Side-chain changes in a minibinder against quinol monooxygenase

The starting design was a helical minibinder of 91 residues, modelled with its first helix lying across a largely nonpolar patch of quinol monooxygenase. All structures and binding effects described here were computed, and none was measured.

Target sequence: MSDSVVAVVTFRPLPGRGPEVVELLAPIIAGVHEEPGCLLYALNEASDGSFWFVEKWATAADAERHSRSSPALPVLAERLSPLLEGVPVIVQGVAHPLGDPVKGAL

Starting design: GVLTVDELRAMLFMANYMSPEEILEALPKLKESLEEAKKKGKLTKKYVKLAKEVADQMKKVVKEEPNISEEMKKQLDKKLKEVDKAIKEAQ

On the binder's first helix, F13 sat among target L76, A77, S81 and P88. Binder Y17 lay against target S67, L73 and I90, with a backbone hydrogen bond to target R68. Binder N16 hydrogen-bonded to the backbone of target P88 and touched target I90. Around them, binder R9 met target S81, binder A10 met target A77, and binder M14 covered target L73 and A77. Binder L12, together with Q57 from the third helix, rested on target V87.

Each round made two swaps in the binder and was compared with the baseline, the best design up to that point.

With A10S and L12M, the predicted complex seemed more loosely bound than the starting design. Binder S10 kept the alanine's contact with target A77 and added a hydrogen bond to its backbone, while binder M12 reached target G86 as well as V87. The added contacts do not explain the decline. A hydroxyl pays a price for leaving water and methionine is floppier than leucine, so either could have cost more than it gained. Neither swap was kept.

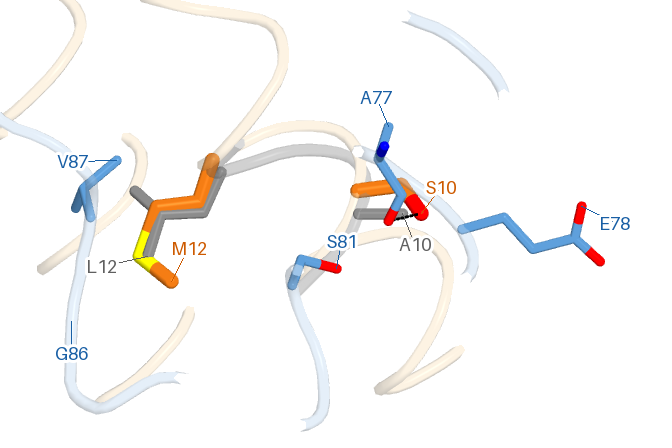
A10S and L12M near target A77, S81, G86 and V87, with old side chains in gray, new ones in orange and target residues in blue, as in all close-ups. Dashes in these pictures mark polar contacts in a single prediction; the text follows the consensus of the predictions, so the two can differ.

Once R9T and Y17H were introduced in the first helix, binding was expected to fall far below the baseline. The variant could not be placed reliably on the target, so only the old contacts offer clues. Threonine lacks the reach of the arginine that met target S81. Histidine is smaller and more polar than tyrosine, and may have been a poor cover for target L73 and I90. Both were dropped.

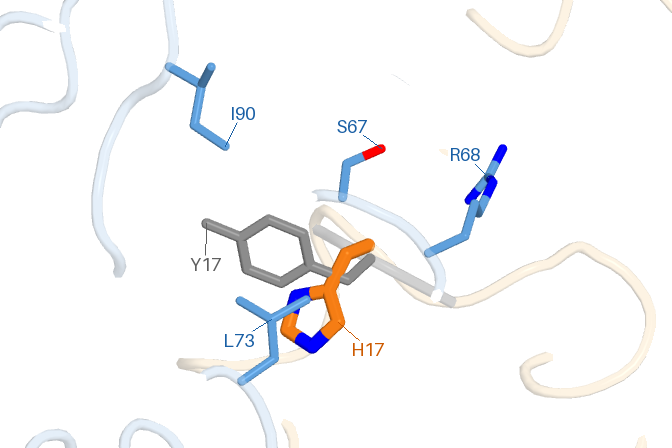
Y17H laid onto the earlier design's pose, beside target S67, R68, L73 and I90.

N16T and Y17Q on the binder sent predicted binding sharply down, and left the binding arrangement uncertain. Threonine is shorter than asparagine and might not reach the backbone of target P88, while glutamine offers no ring to lay against target L73 and I90. Both original residues had touched target I90, so the pair may have stripped that part of the interface. The baseline stood.

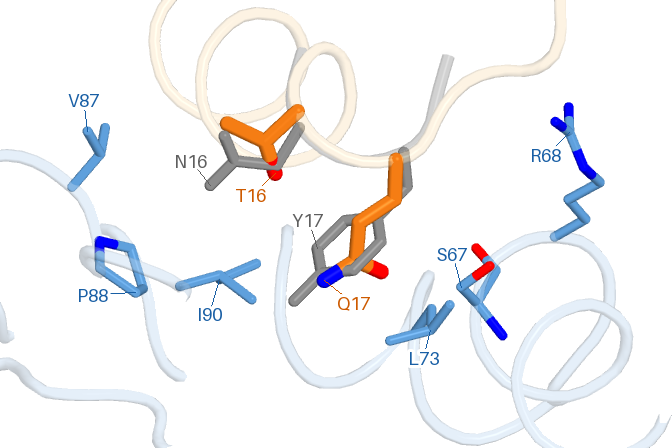
Y17Q and N16T with target S67, R68, L73, P88 and I90.

The A10W and L12E change was predicted to hurt binding badly. No dependable model of the complex emerged. Binder A10 had sat directly against target A77, where there was probably little room for tryptophan, and glutamate put a charge where leucine had met the nonpolar target V87. Either could account for the loss, and the pair was discarded.

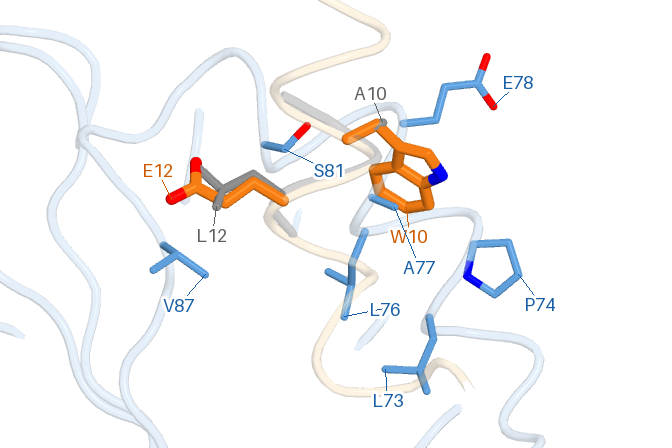
A10W and L12E laid onto the earlier design's pose, near target L73, A77, S81 and V87.

With D6N and S19Q, the modelled complex seemed more tightly bound. Binder position 19, in the loop after the first helix, had only grazed target R68 as serine, and the longer glutamine settled against it. Binder position 6 brushed target P82 both before and after losing its negative charge. The extra reach toward target R68 is the more visible explanation, although the swaps were not tested apart. Both entered the baseline.

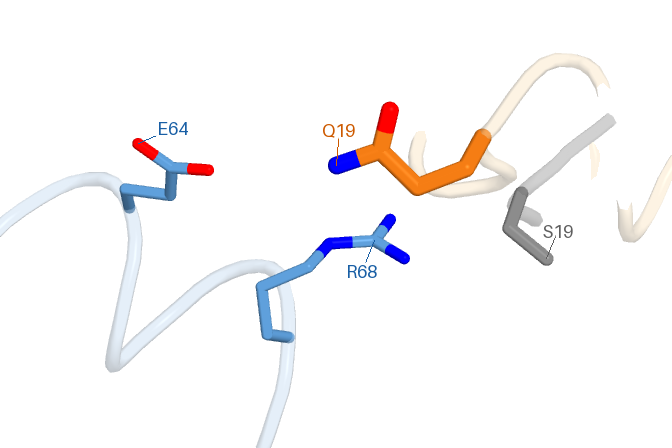
S19Q beside target E64 and R68.

Once F13A and Q19F were made, binding was expected to decrease steeply, and the binder's position on the target became unclear. Alanine removed the ring that had filled the space among target L76, A77, S81 and P88, probably leaving a hollow in the middle of the interface. Phenylalanine in the binder's loop also replaced the polar amide that had lain against target R68. Neither was carried forward.

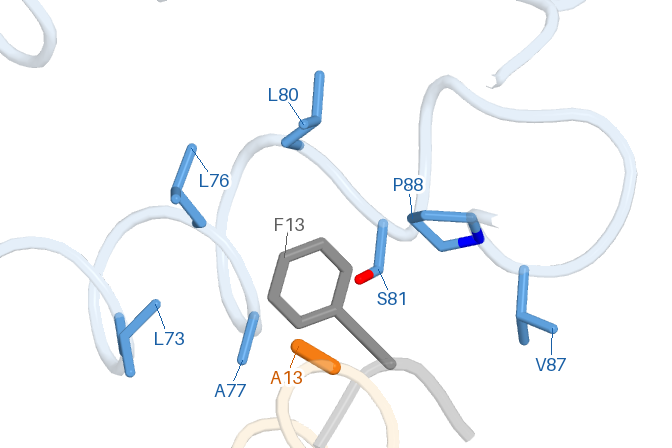
F13A among target L76, A77, L80, S81 and P88.

F13H and N16Q on the binder took predicted binding far below the baseline, with no trustworthy placement. Histidine kept a ring at binder position 13, but a polar one, in mostly nonpolar surroundings. Glutamine kept the amide of binder N16 but moved it one carbon farther out, which may have spoiled the hydrogen bond to target P88. Family resemblance was not enough for this pair, and it was set aside.

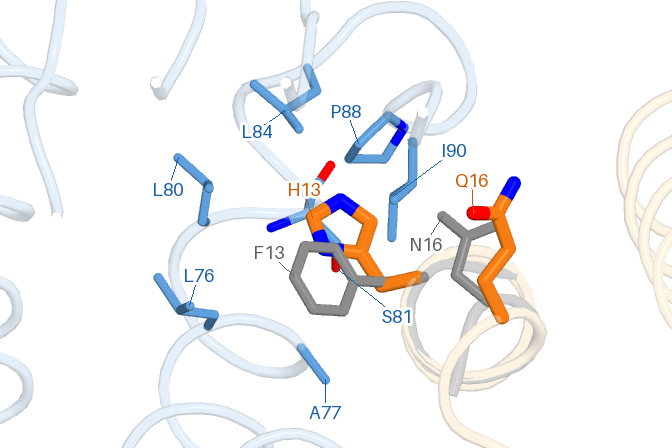
F13H and N16Q laid onto the earlier design's pose, near target L76, A77, S81, P88 and I90.

The L12N and F13L change was computed to weaken binding greatly. The resulting complex was too uncertain to read contacts from. Asparagine presented a polar group where binder L12 had touched target V87. Leucine kept binder position 13 hydrophobic, but it is smaller than phenylalanine and has no flat face, so it may have underfilled the site. The baseline was unchanged.

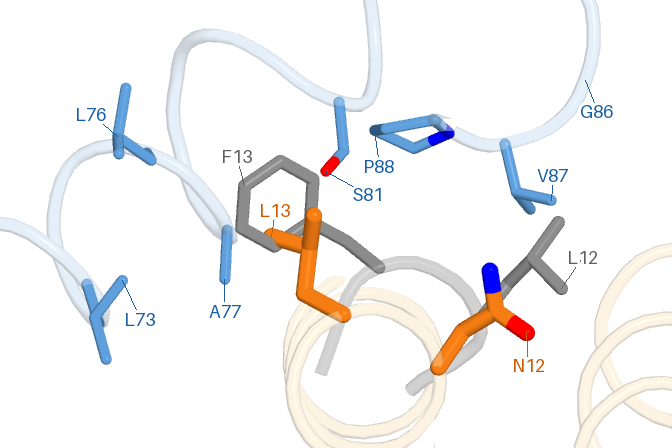
F13L and L12N with target L76, A77, S81, V87 and P88.

With F13L and N16L, the predicted complex seemed far more loosely bound, and its geometry was unresolved. Leucine at binder position 16 might suit target I90, but its side chain cannot hydrogen-bond to the backbone of target P88. F13L had now accompanied a large loss with two different partners, which casts suspicion on it without isolating it. Both swaps were dropped.

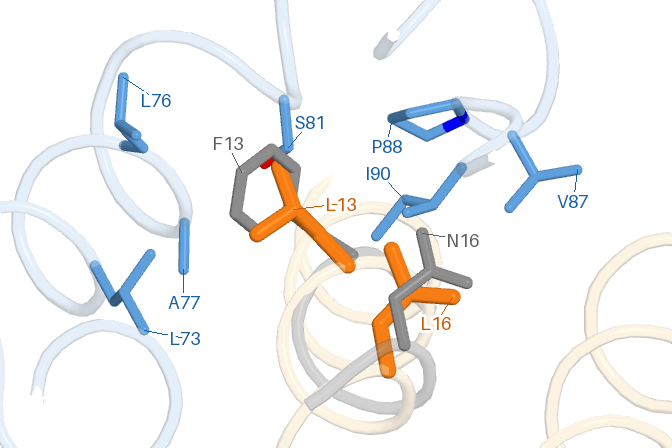
F13L and N16L with target L76, A77, P88 and I90.

Once E22D and K60Y were introduced, binding was expected to drop far below the baseline. Binder E22, on the second helix, had formed a salt bridge with target R68, which the shorter aspartate only skimmed. Binder K60, on the third helix, had lightly touched target V89, and tyrosine found no lasting contact. The backbone hydrogen bond from binder Y17 to target R68 also vanished. A looser hold on that arginine is a plausible contributor. The pair was not kept.

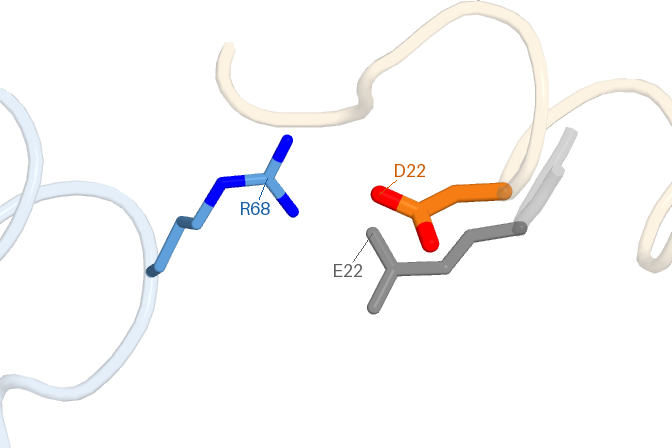
E22D beside target R68.

A10W and F13E on the binder lowered predicted binding drastically, and no credible docking remained. The first swap again put a bulky ring against target A77. The second asked a carboxylate to occupy the phenylalanine's place by target L76 and P88, with no positive partner among the old contacts. Crowding and buried charge are both reasonable suspects, and the baseline stayed.

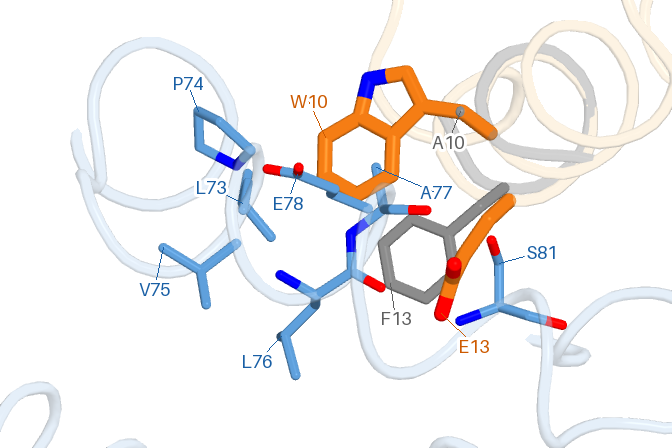
F13E and A10W laid onto the earlier design's pose, near target L73, L76, A77 and S81.

The L12M and F13W change was predicted to cost a great deal of binding, leaving the binder without a well-defined seat. Both positions stayed hydrophobic, so shape is a likelier issue than polarity. Tryptophan may have been too large for the space between target L76 and P88. Methionine, next to target V87, had already appeared in a weaker design and could share the blame. Neither was retained.

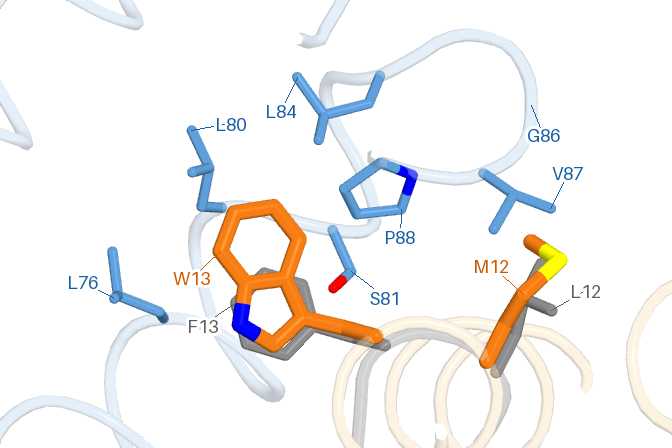
F13W and L12M with target L76, L80, S81, V87 and P88.

With E22D and Q57E, the modelled complex seemed much more loosely bound. This time binder D22 kept the salt bridge to target R68, so a broken bridge cannot explain both E22D results. Binder E57 lost the glutamine's contact with target V87, perhaps because a charge is unwelcome beside valine. Binder Y17 again lost its backbone hydrogen bond to target R68, while binder F13 gained contacts with target L80 and L84. Those gains did not compensate, and the swaps were discarded.

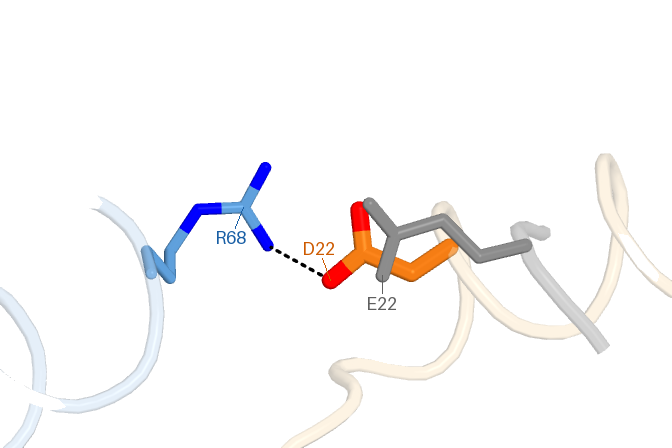
E22D with target R68.

Once N6I and E53S were made, binding was expected to decrease. Binder N6 had brushed target P82, and binder E53, on the third helix, had brushed target G86. Neither replacement held a contact, although binder R9 gained a backbone hydrogen bond to target S81. The faint contacts at the rim may have mattered, but they are a thin explanation. The baseline was left as it was.

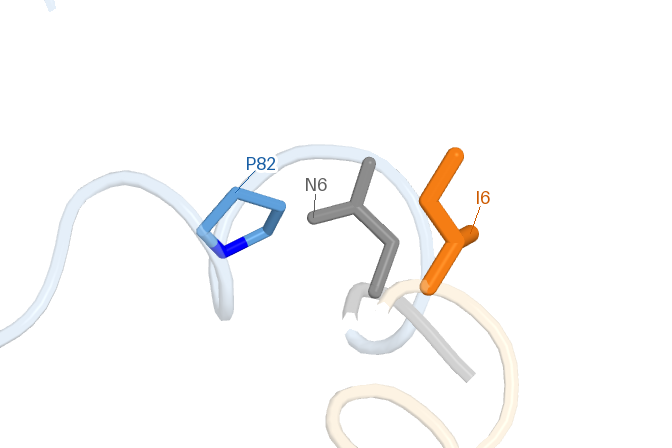
N6I near target P82.

K46L and A51G on the binder moved predicted binding up. Both positions lie in the third helix, and neither engaged the target consistently before or after. The contact gained was elsewhere, with binder N6 now resting properly on target P82. A small shift in how the binder's helices fit together could be responsible, but the contacts do not show a mechanism, and glycine usually destabilizes a helix. Both swaps joined the baseline.

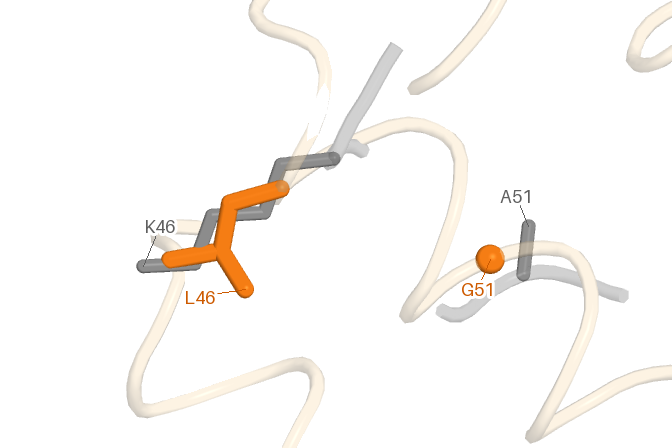
K46L and A51G, with no target residue close enough to be drawn.

The R9N and A10S change was predicted to hurt binding severely, and the complex could not be modelled with confidence. In this baseline, binder R9 lay along target S81 and P82 and hydrogen-bonded to the backbone of target L84, a span that asparagine is probably too short to cover. Binder A10 had touched target A77 and made a backbone hydrogen bond to target S81. Serine there had allowed a defined complex in the first round, which points tentatively toward the missing arginine. Both were dropped.

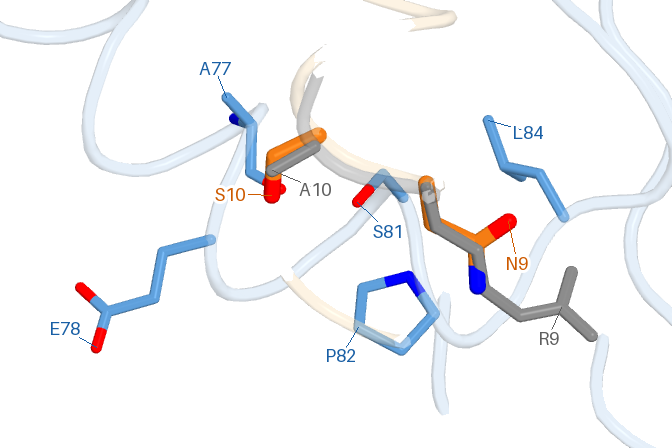
R9N and A10S laid onto the earlier design's pose, near target A77, S81, P82 and L84.

With Y17D and Q19M, the predicted complex seemed far weaker and had no settled arrangement. Aspartate replaced the broad ring against target L73 and I90 with a short, charged group, and the nearby target R68 apparently did not rescue it. Binder Q19 was by now hydrogen-bonding to that arginine, a role methionine fills poorly. The baseline kept its tyrosine and glutamine.

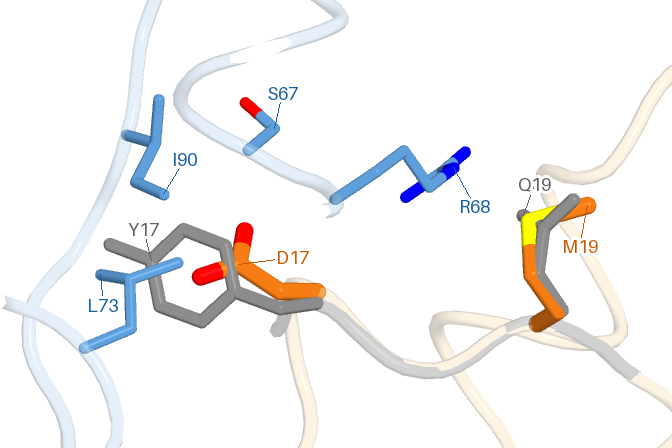
Y17D and Q19M laid onto the earlier design's pose, beside target S67, R68, L73 and I90.

Once A15S and Q57N were introduced, binding was expected to increase. Binder position 15, in the first helix, had no sustained target contact as either alanine or serine. Binder N57 stayed against target V87, as the neutral glutamine had and the charged glutamate had not. No new contact explains the gain. Binder Y17 even lost its backbone hydrogen bond to target R68, which suggests that this bond was dispensable and that its loss alone did not explain the E22D rounds. Both swaps were kept.

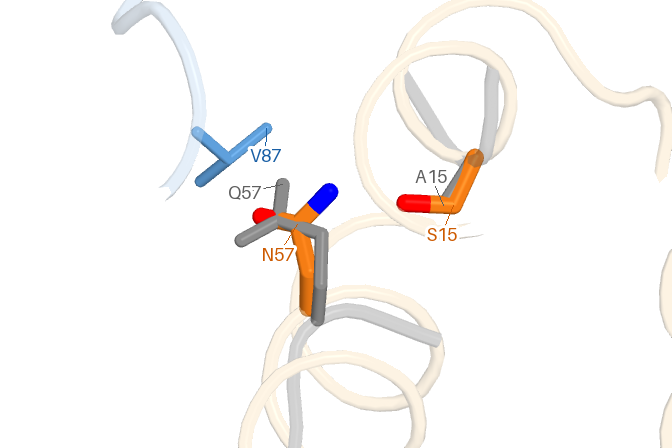
Q57N and A15S, with target V87.

That design was the best overall, with a confidently modelled interface and predicted binding far better than at the start. It carried D6N, A15S, S19Q, K46L, A51G and Q57N.

Final design: GVLTVNELRAMLFMSNYMQPEEILEALPKLKESLEEAKKKGKLTKLYVKLGKEVADNMKKVVKEEPNISEEMKKQLDKKLKEVDKAIKEAQ

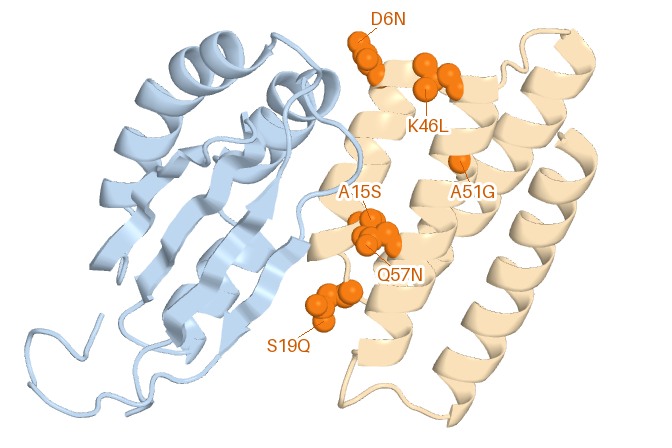
The whole final complex, with the target in pale blue, the binder in pale orange and the side chains that differ from the start as orange spheres.

Because swaps came in pairs, the preferences of single positions remain inferences. The predictions favor keeping the contact face of the binder's first helix intact. That means phenylalanine at 13 among target L76, A77, S81 and P88, tyrosine at 17 over target L73 and I90, and asparagine at 16 for the backbone of target P88. They also favor a long arginine at binder position 9 reaching target L84, a small alanine at 10 against target A77, and leucine at 12 on target V87. Binder M14 covered target L73 and A77 but was never varied.

At the rim, the predictions favor neutral amides on the binder: N6 by target P82, Q19 by target R68 and N57 by target V87, with glutamate retained at 22. They argue against bulk at binder position 10, charges facing the nonpolar patch, and smaller, larger or more polar substitutes for F13. Every predicted gain came from the edges of the interface or from outside it, with the central side chains left in place.